The starting design was a helical minibinder of 78 residues that lay with its first two helices against a TetR-like C-terminal domain-containing protein from an unclassified Mesorhizobium. All structures and binding effects described here were computed, not measured, and may be mistaken.

Target sequence: AGKPAIYRWWPSKAALLLEVYQRQKRVEVPDTGRLEEDLVGFLKNLFTHWRETSSGSVFRSLIAEAQSDETAAAALADYSLGRRSHTGQIIERAKARGEIPAGVDSAVVADLIASFAWRHLLTNRLDEDEAAIGKAVNYVMRGIAAPAP

Starting design: SEAEERLYRRKAEFLLRAAQRLADLGLSPEVFSLAVDRVIEHFAGEDEEDRELTEEEAMRLVDRVIREARRELAARRQ

Folding the sequences together gives this model.
């Protein structure tokens, strides 16, 4: 027998959860012209969004599904690559304006920022204060900033 | 057929809207997860009628899946 038509759009719980997550209010990414400020602002906005809406629990549930469902894992991986590319554009803009060296690997920087965020989500530490976020971003910035003259 | 495709698209849109509504209600993660399971089960059932759901029917579904999810969690915690 044929599957119900809804399986064309929602073949798994993970596919549905991802769509729900992606349709929620977008997290504002600051564009102040200063990379360090933009990354701090992005993380603050993301933690606030995850904490103050159900988006955090939706994304945590999606990650949980991905651990035991191959289709969910593929969907999460694909989504994560897209987010890596989008965050990478923030770093690429900083390179274009000369703020950081052209040789900086934007994808790796994006991974470091995402890793910090995901760890806090998965360990339910979304009330991290701004000083700790600032330190994490500062450590990244020190590693990618142009050498002092 | 064209009519069937339109009905299936509306069912998919309803499923997504129900899940989005559940996401926005401030439910605990456990209640949310179980409620989503119940919405999916509703639309995957073999005996599901191939017709549009009214807004009232949609709201009753959302309320029902929340109640079912809460009962399940209460039973697990005893």
């Amino acid at each position: 027998a044929g599957k119900p038509a809804i399986y064309r759009w929602w073949p798994s719980k993970a596919a549905l959860l991802l769509e729900v997550y992606q349709r929620q209010k977008r997290v504002e990414v600051p564009d102040t012209g200063r990379l360090e400020e933009d990354l701090v602002g992005f993380l603050k906005n993301l933690f606030t969004h995850w904490r103050e809406t159900s988006s955090g629990s939706v994304f945590r549930s999606l990650i949980a599904e991905a651990q035991s469902d191959e289709t969910a894992a593929a969907a999460l991986a694909d989504y994560s690559l897209g987010r890596r590319s989008h965050t990478g554009q923030i770093i690429e803009r900083a390179k274009a304006r000369g703020e950081i060296p052209a040789g900086v690997d934007s994808a790796v920087v994006a991974d470091l920022i995402a890793s910090f965020a995901w760890r806090h989500l998965l360990t339910n530490r979304l009330d991290e204060d701004e000083a700790a976020i600032g330190k994490a971003v500062n450590y990244v910035m020190r590693g990618i900033a142009a050498p002092a003259p | 057929s064209e009519a069937e495709e339109r009905l299936y698209r509306r069912k998919a849109e309803f499923l997504l809207r129900a899940a989005q509504r559940l996401a926005d209600l401030g439910l605990s993660p456990e209640v949310f997860s179980l409620a989503v399971d119940r919405v999916i089960e509703h639309f995957a059932g073999e005996d599901e009628e191939d017709r549009e759901l009214t807004e009232e029917e949609a709201m009753r579904l959302v309320d029902r899946v929340i109640r079912e999810a809460r009962r399940e969690l209460a039973a697990r915690r005893q």

Along the binder's first helix, Y8, R9, A12 and L15 gathered around the target's W9 and W10, while L16, A19 and Q20 covered a stretch running from the target's L16 to R23. On the second helix, F32 rested against the target's L17 and V58, and S33, V36, D37 and I40 surrounded the target's K13. Substitutions below always refer to the binder.

The first mutant combined E5F, A19W and F32Y, and its predicted binding showed a large loss relative to the starting design. Binder E5 had formed a salt bridge with target R8, A19 had lain against target L16, and F32 had occupied a nonpolar patch. The substitutions removed a charge, added bulk and introduced a hydroxyl, respectively. Any could have been costly, but no reliable pose emerged to distinguish them.

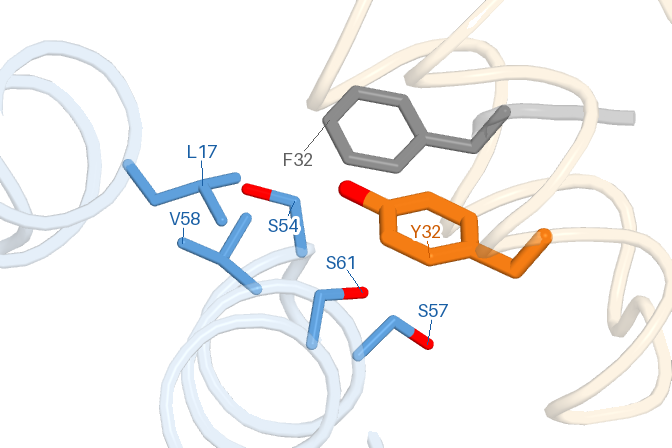
The F32Y site with target L17, S54, S57, V58 and S61; in the close-ups, old side chains are gray, new ones orange and target residues blue. In every panel, a dashed line is a polar contact in that particular model; some don't hold up in repeat predictions, and the text doesn't count them.

The Y8F, A19F mutant probably bound the target less well than the starting design. Binder Y8, which had leaned on target A5 and W9, lost its hydroxyl, and position 19 again received an aromatic ring. The binding mode was uncertain, so crowding near target L16 remained only a possible explanation.

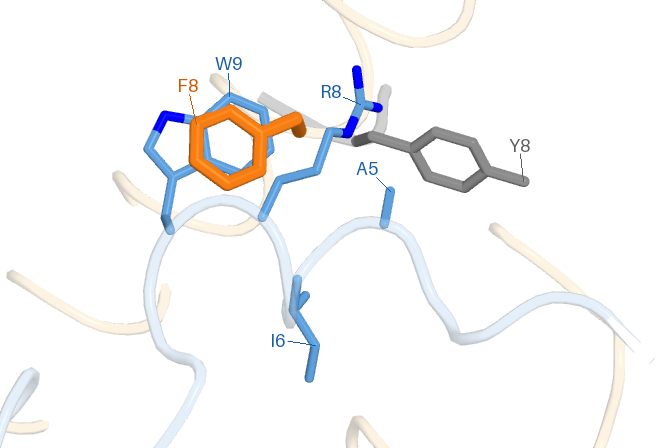
Y8F near target A5, I6, R8 and W9, with the mutant laid onto the earlier pose.

Given L16E and A44E, the mutant was expected to fall short of the starting design. The binder's L16 had spanned target W10, E19, V20 and R23, and A44 had touched target Y7. A glutamate at 16 would bring negative charge close to E19 and give up a nonpolar surface, although this mutant also could not be placed with confidence.

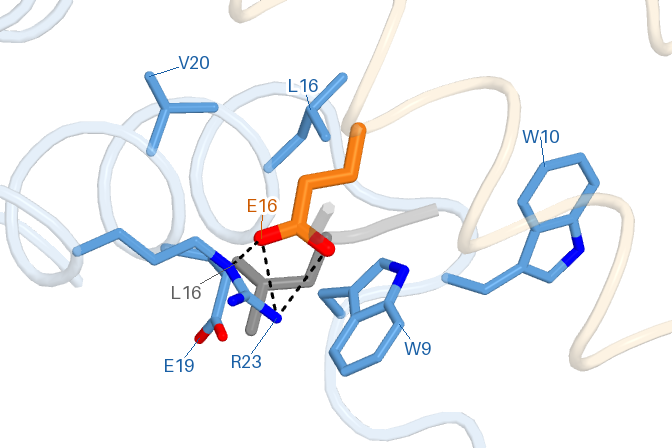
L16E among target W9, W10, L16, E19, V20 and R23.

After E5L and F32M, the predicted affinity was lower. Leucine at 5 made no lasting contact in place of the salt bridge to target R8. Methionine at 32 only grazed target L17 and S61, where phenylalanine had sat firmly against L17 and V58. A flat, rigid ring may fill this patch better than a flexible chain, though the lost charge pair could also have mattered.

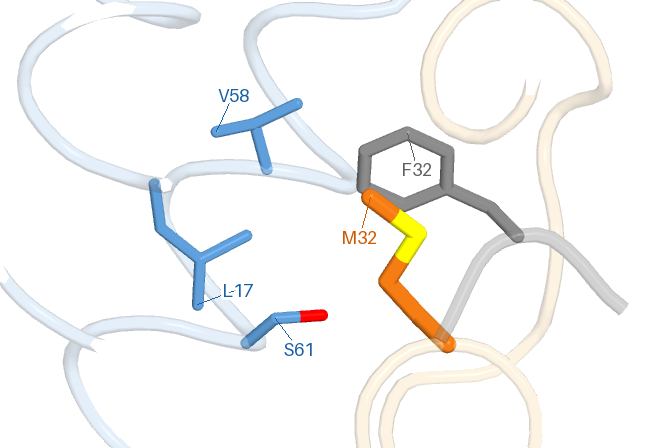
F32M beside target L17, V58 and S61.

With L15F, S33Q and I40W together, the computed result was a loss relative to the starting design. Binder L15 had contacted target W10 and L16, S33 had hydrogen-bonded to target K13, and I40 had lain against target K13 and L16. Each replacement was larger and might have overfilled its site, but there was no dependable pose to show this.

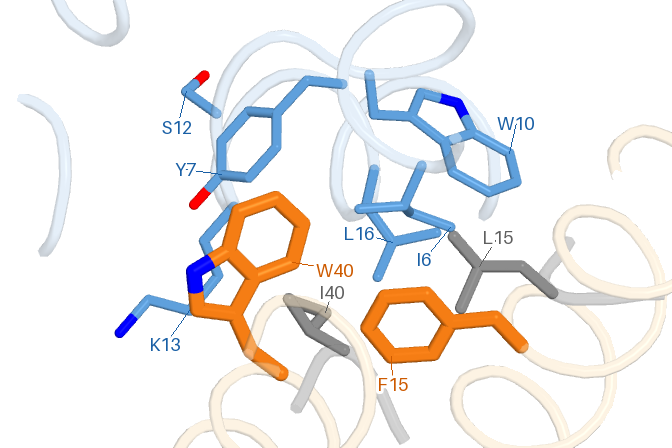
I40W and L15F with target I6, Y7, W10, S12, K13 and L16.

The R9Q, A23N mutant probably bound about as well as the starting design. Glutamine at 9 gave up the arginine's contact with target W9. Asparagine at 23 settled against target S54, whereas alanine had only brushed V20, S54 and V58. The effects may have been small or may have cancelled.

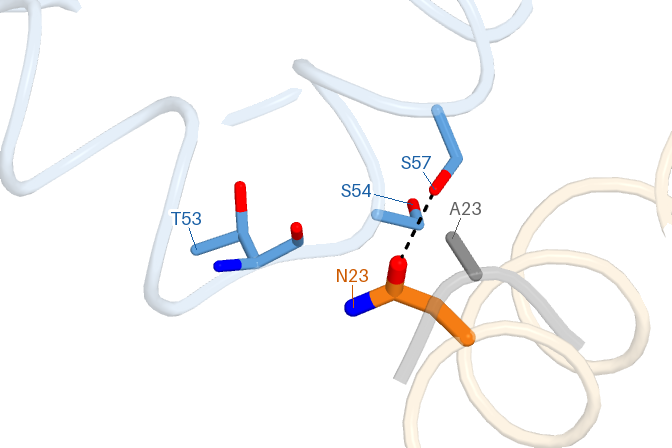
A23N near target T53, S54 and S57, with the old binder laid onto the new pose.

Given K11M and A12E, the mutant was expected to equal the starting design. Binder position 11 lost its faint contact with target I6, and glutamate at 12 kept target W10 but not W9. The salt bridge from binder E5 to target R8 and the contact of binder L15 with target L16 also disappeared, without evident cost.

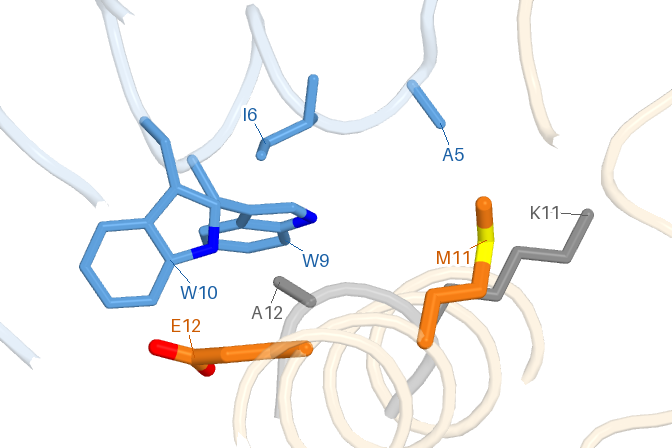
A12E and K11M with target A5, I6, W9 and W10.

After A12S, L25S and E56D, the modelled affinity was about the same. Serine, little larger than alanine, still fitted against target W9 and W10, and binder positions 25 and 56 remained outside the interface. Binder Y8 left target A5 and the E5 salt bridge was again absent, which suggested that this charge pair contributed little.

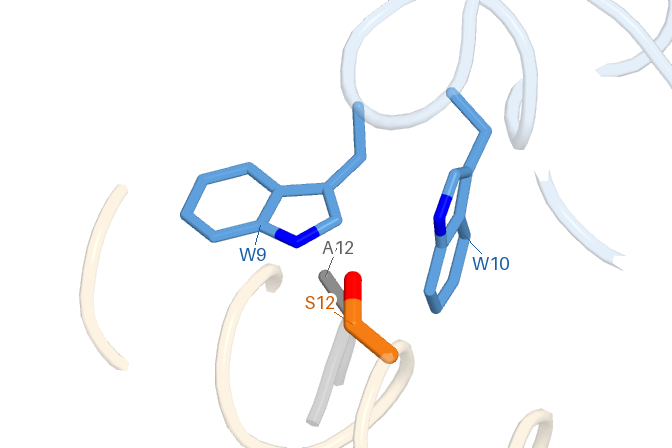
A12S against target W9 and W10.

For the A12W, D24Q mutant, predicted binding showed a gain over the starting design. Tryptophan at 12 left the target's W9 and W10 and stretched across P11, A15, L16 and E19. The binder's L16 exchanged target W10 for target L16, and binder Y8 lost target A5. Glutamine at 24 only skimmed target S54. The broad indole surface was a plausible source of the gain, although removal of the aspartate's charge was not tested separately. This mutant became the best design so far, and both substitutions were carried forward.

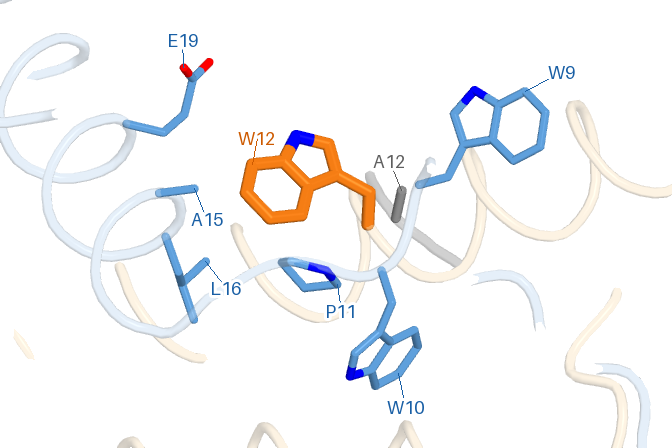
A12W with target W9, W10, P11, A15, L16 and E19.

The Y8I, W12M, A23H mutant probably bound far less well than the best design so far. The binder shifted, with isoleucine at 8 reaching target W10 as well as W9, and methionine at 12 moving onto W10, E19, V20 and R23. Where A23 had made a backbone hydrogen bond to target S54, histidine bonded to S57 and the backbone of R51 and T53. Meanwhile, binder L16 and A19 both lost target L16. The new polar bonds apparently could not compensate for the disturbed packing.

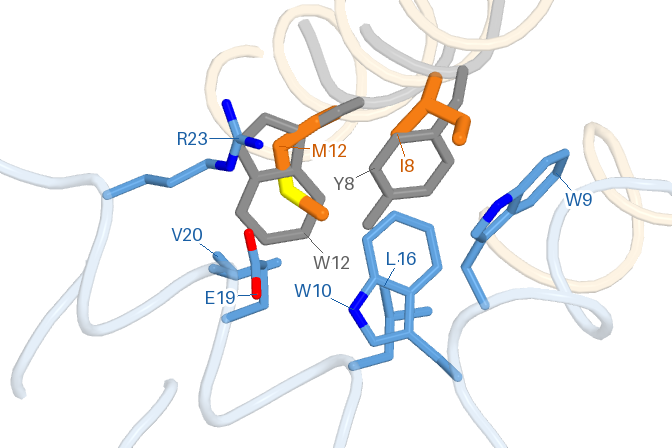
W12M and Y8I with target W9, W10, L16, E19, V20 and R23, the old binder laid onto the new pose.

Given R9V and E13R, the mutant was expected to fall short of the best design so far. Binder position 9 had no stable contact before or after. E13 had lightly touched target R23, arginine there did not, and binder W12 lost target A15. Repulsion between the arginines, or valine's poor fit to a helix, might have contributed.

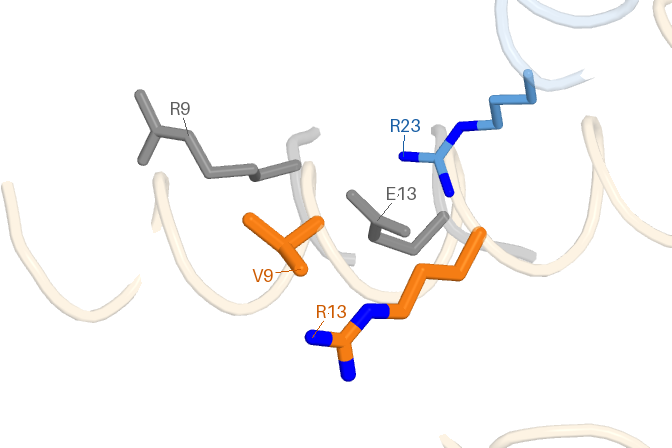
E13R and R9V with target R23.

After L7I, W12A and G45P, the predicted affinity was lower. Binder position 7 stayed clear of the target, while the loop proline met target P4 and A5. Alanine at 12 returned to target W9 and W10, and binder L16 moved back from target L16 to W10. Giving up the tryptophan's wide footprint may have cost more than these contacts supplied, though proline could also have strained the loop.

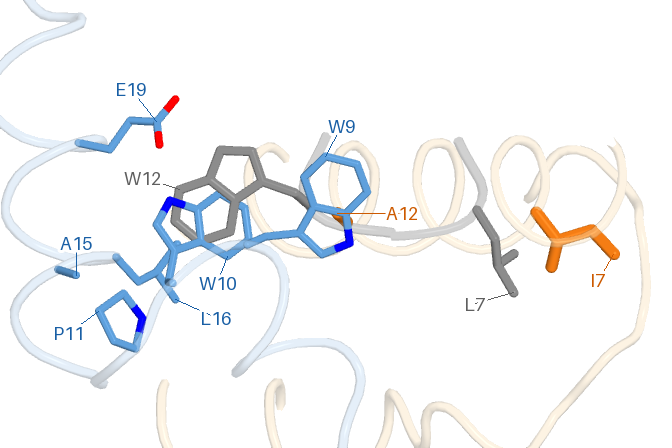
W12A and L7I with target W9, W10, P11, A15, L16 and E19.

When L7I was paired with A23L, the computed result was a loss relative to the best design so far. Isoleucine at 7 again made no contact. Leucine at 23 reached target V20, S54 and V58, a seemingly suitable site for an aliphatic group, but the backbone hydrogen bond to S54 was gone.

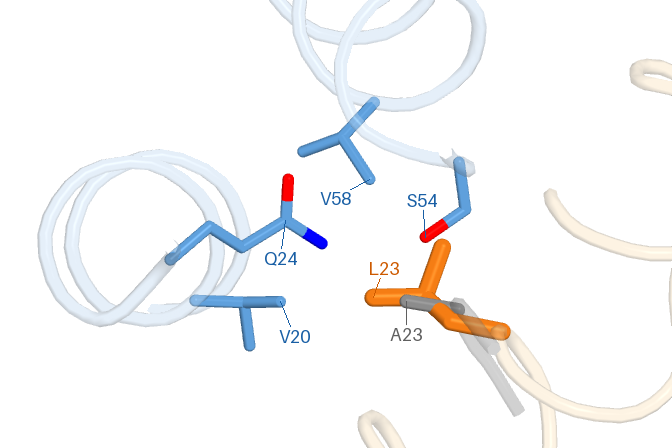
A23L with target V20, Q24, S54 and V58.

The R9V, A23L, E46D mutant probably bound much more weakly than the best design so far. Here the leucine lay against target S54 and V58 and kept the backbone hydrogen bond, while binder positions 9 and 46 stayed off the target. The contacts did not explain so large a drop.

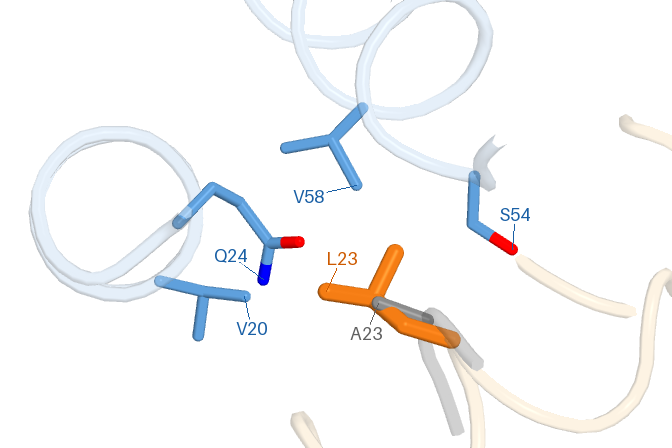
A23L, in the mutant with R9V and E46D, near target V20, Q24, S54 and V58.

Given L7I, W12A and A23L, the mutant was expected to surpass the best design so far. The pose shifted, leaving alanine at 12 against target W9 and isoleucine at 7 still out of contact. Leucine at 23 nestled among target V20, Q24, S54, S55 and V58, with a hydrogen bond between its backbone and that of S54. Binder L27 also bonded to S54 and binder Q20 met target R23, while binder L16 and A19 left target L16.

Only W12A separated this mutant from the less favorable L7I, A23L pair. Removing the tryptophan therefore helped in this background, perhaps by freeing the helix to seat the leucine more fully. All three substitutions were carried forward.

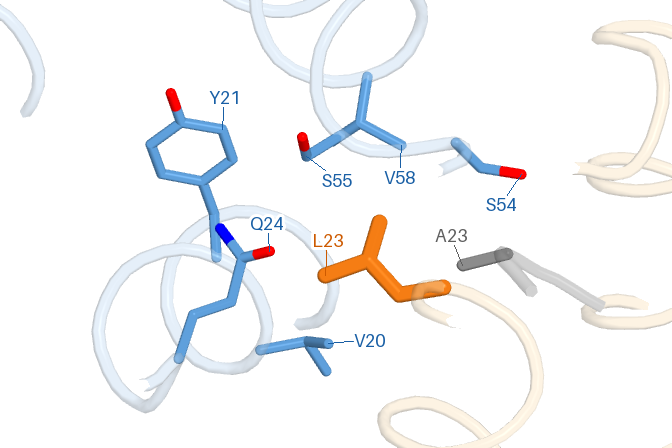
A23L, in the mutant with L7I and W12A, among target V20, Y21, Q24, S54, S55 and V58.

After L16M, Q24L and S33D, the predicted affinity was higher than that of the best design so far. Methionine at 16 kept the leucine's contacts with target W10, E19 and R23 and added V20. At 24, leucine grazed target H49 and T53, much as glutamine had grazed T53. Aspartate at 33 retained the backbone hydrogen bond to target K13 and replaced the serine's other hydrogen bond with a salt bridge. Both the flexible methionine and the added charge suited their surroundings, but their contributions were not separated.

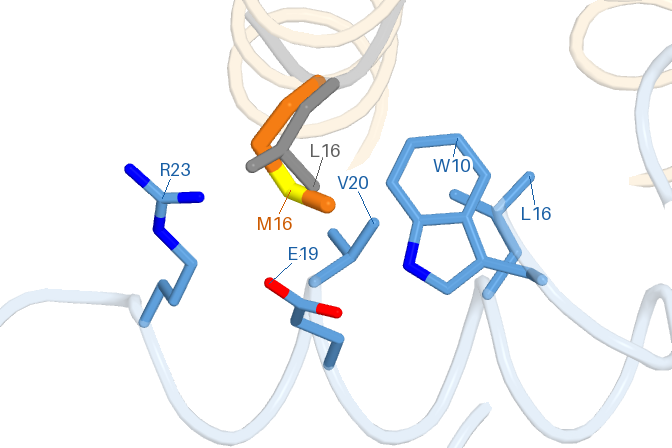
L16M against target W10, L16, E19, V20 and R23.

This mutant was the best design overall, with a confidently modelled interface and far better predicted binding than the start. It differed from the starting design by L7I, L16M, A23L, D24L and S33D.

Final design: SEAEERIYRRKAEFLMRAAQRLLLLGLSPEVFDLAVDRVIEHFAGEDEEDRELTEEEAMRLVDRVIREARRELAARRQ

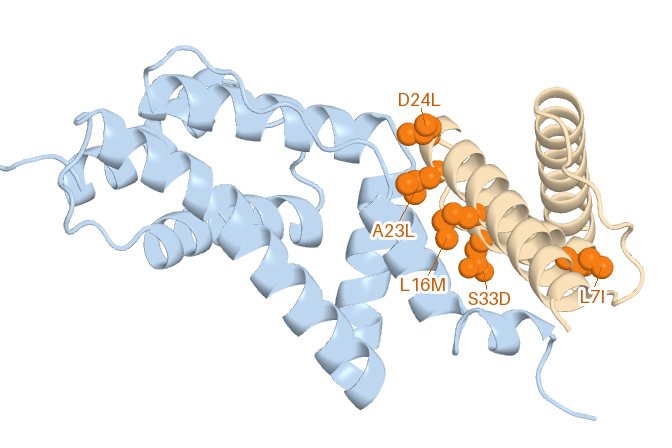
The final complex, with the target in pale blue, the binder in pale orange and side chains that differ from the start as orange spheres.

The predictions favored a largely nonpolar face on the binder's first helix: Y8 and L15 around target W9 and W10, methionine at 16 reaching from W10 to R23, alanine at 19 beside V20, and leucine at 23 between V20 and V58, with backbone bonds from positions 23 and 27 to S54. On the second helix, they favored phenylalanine at 32 against target L17 and V58, aliphatic V36 and I40, and aspartates at 33 and 37 paired with target K13. Aromatic residues at 19, glutamate at 16, valine at 9, replacements for F32 and extra bulk at 15 and 40 appeared only in mutants predicted to bind less well, though always alongside other substitutions. Above all, the predictions argued against combining tryptophan at 12 with leucine at 23, since that leucine was favored only when position 12 was small.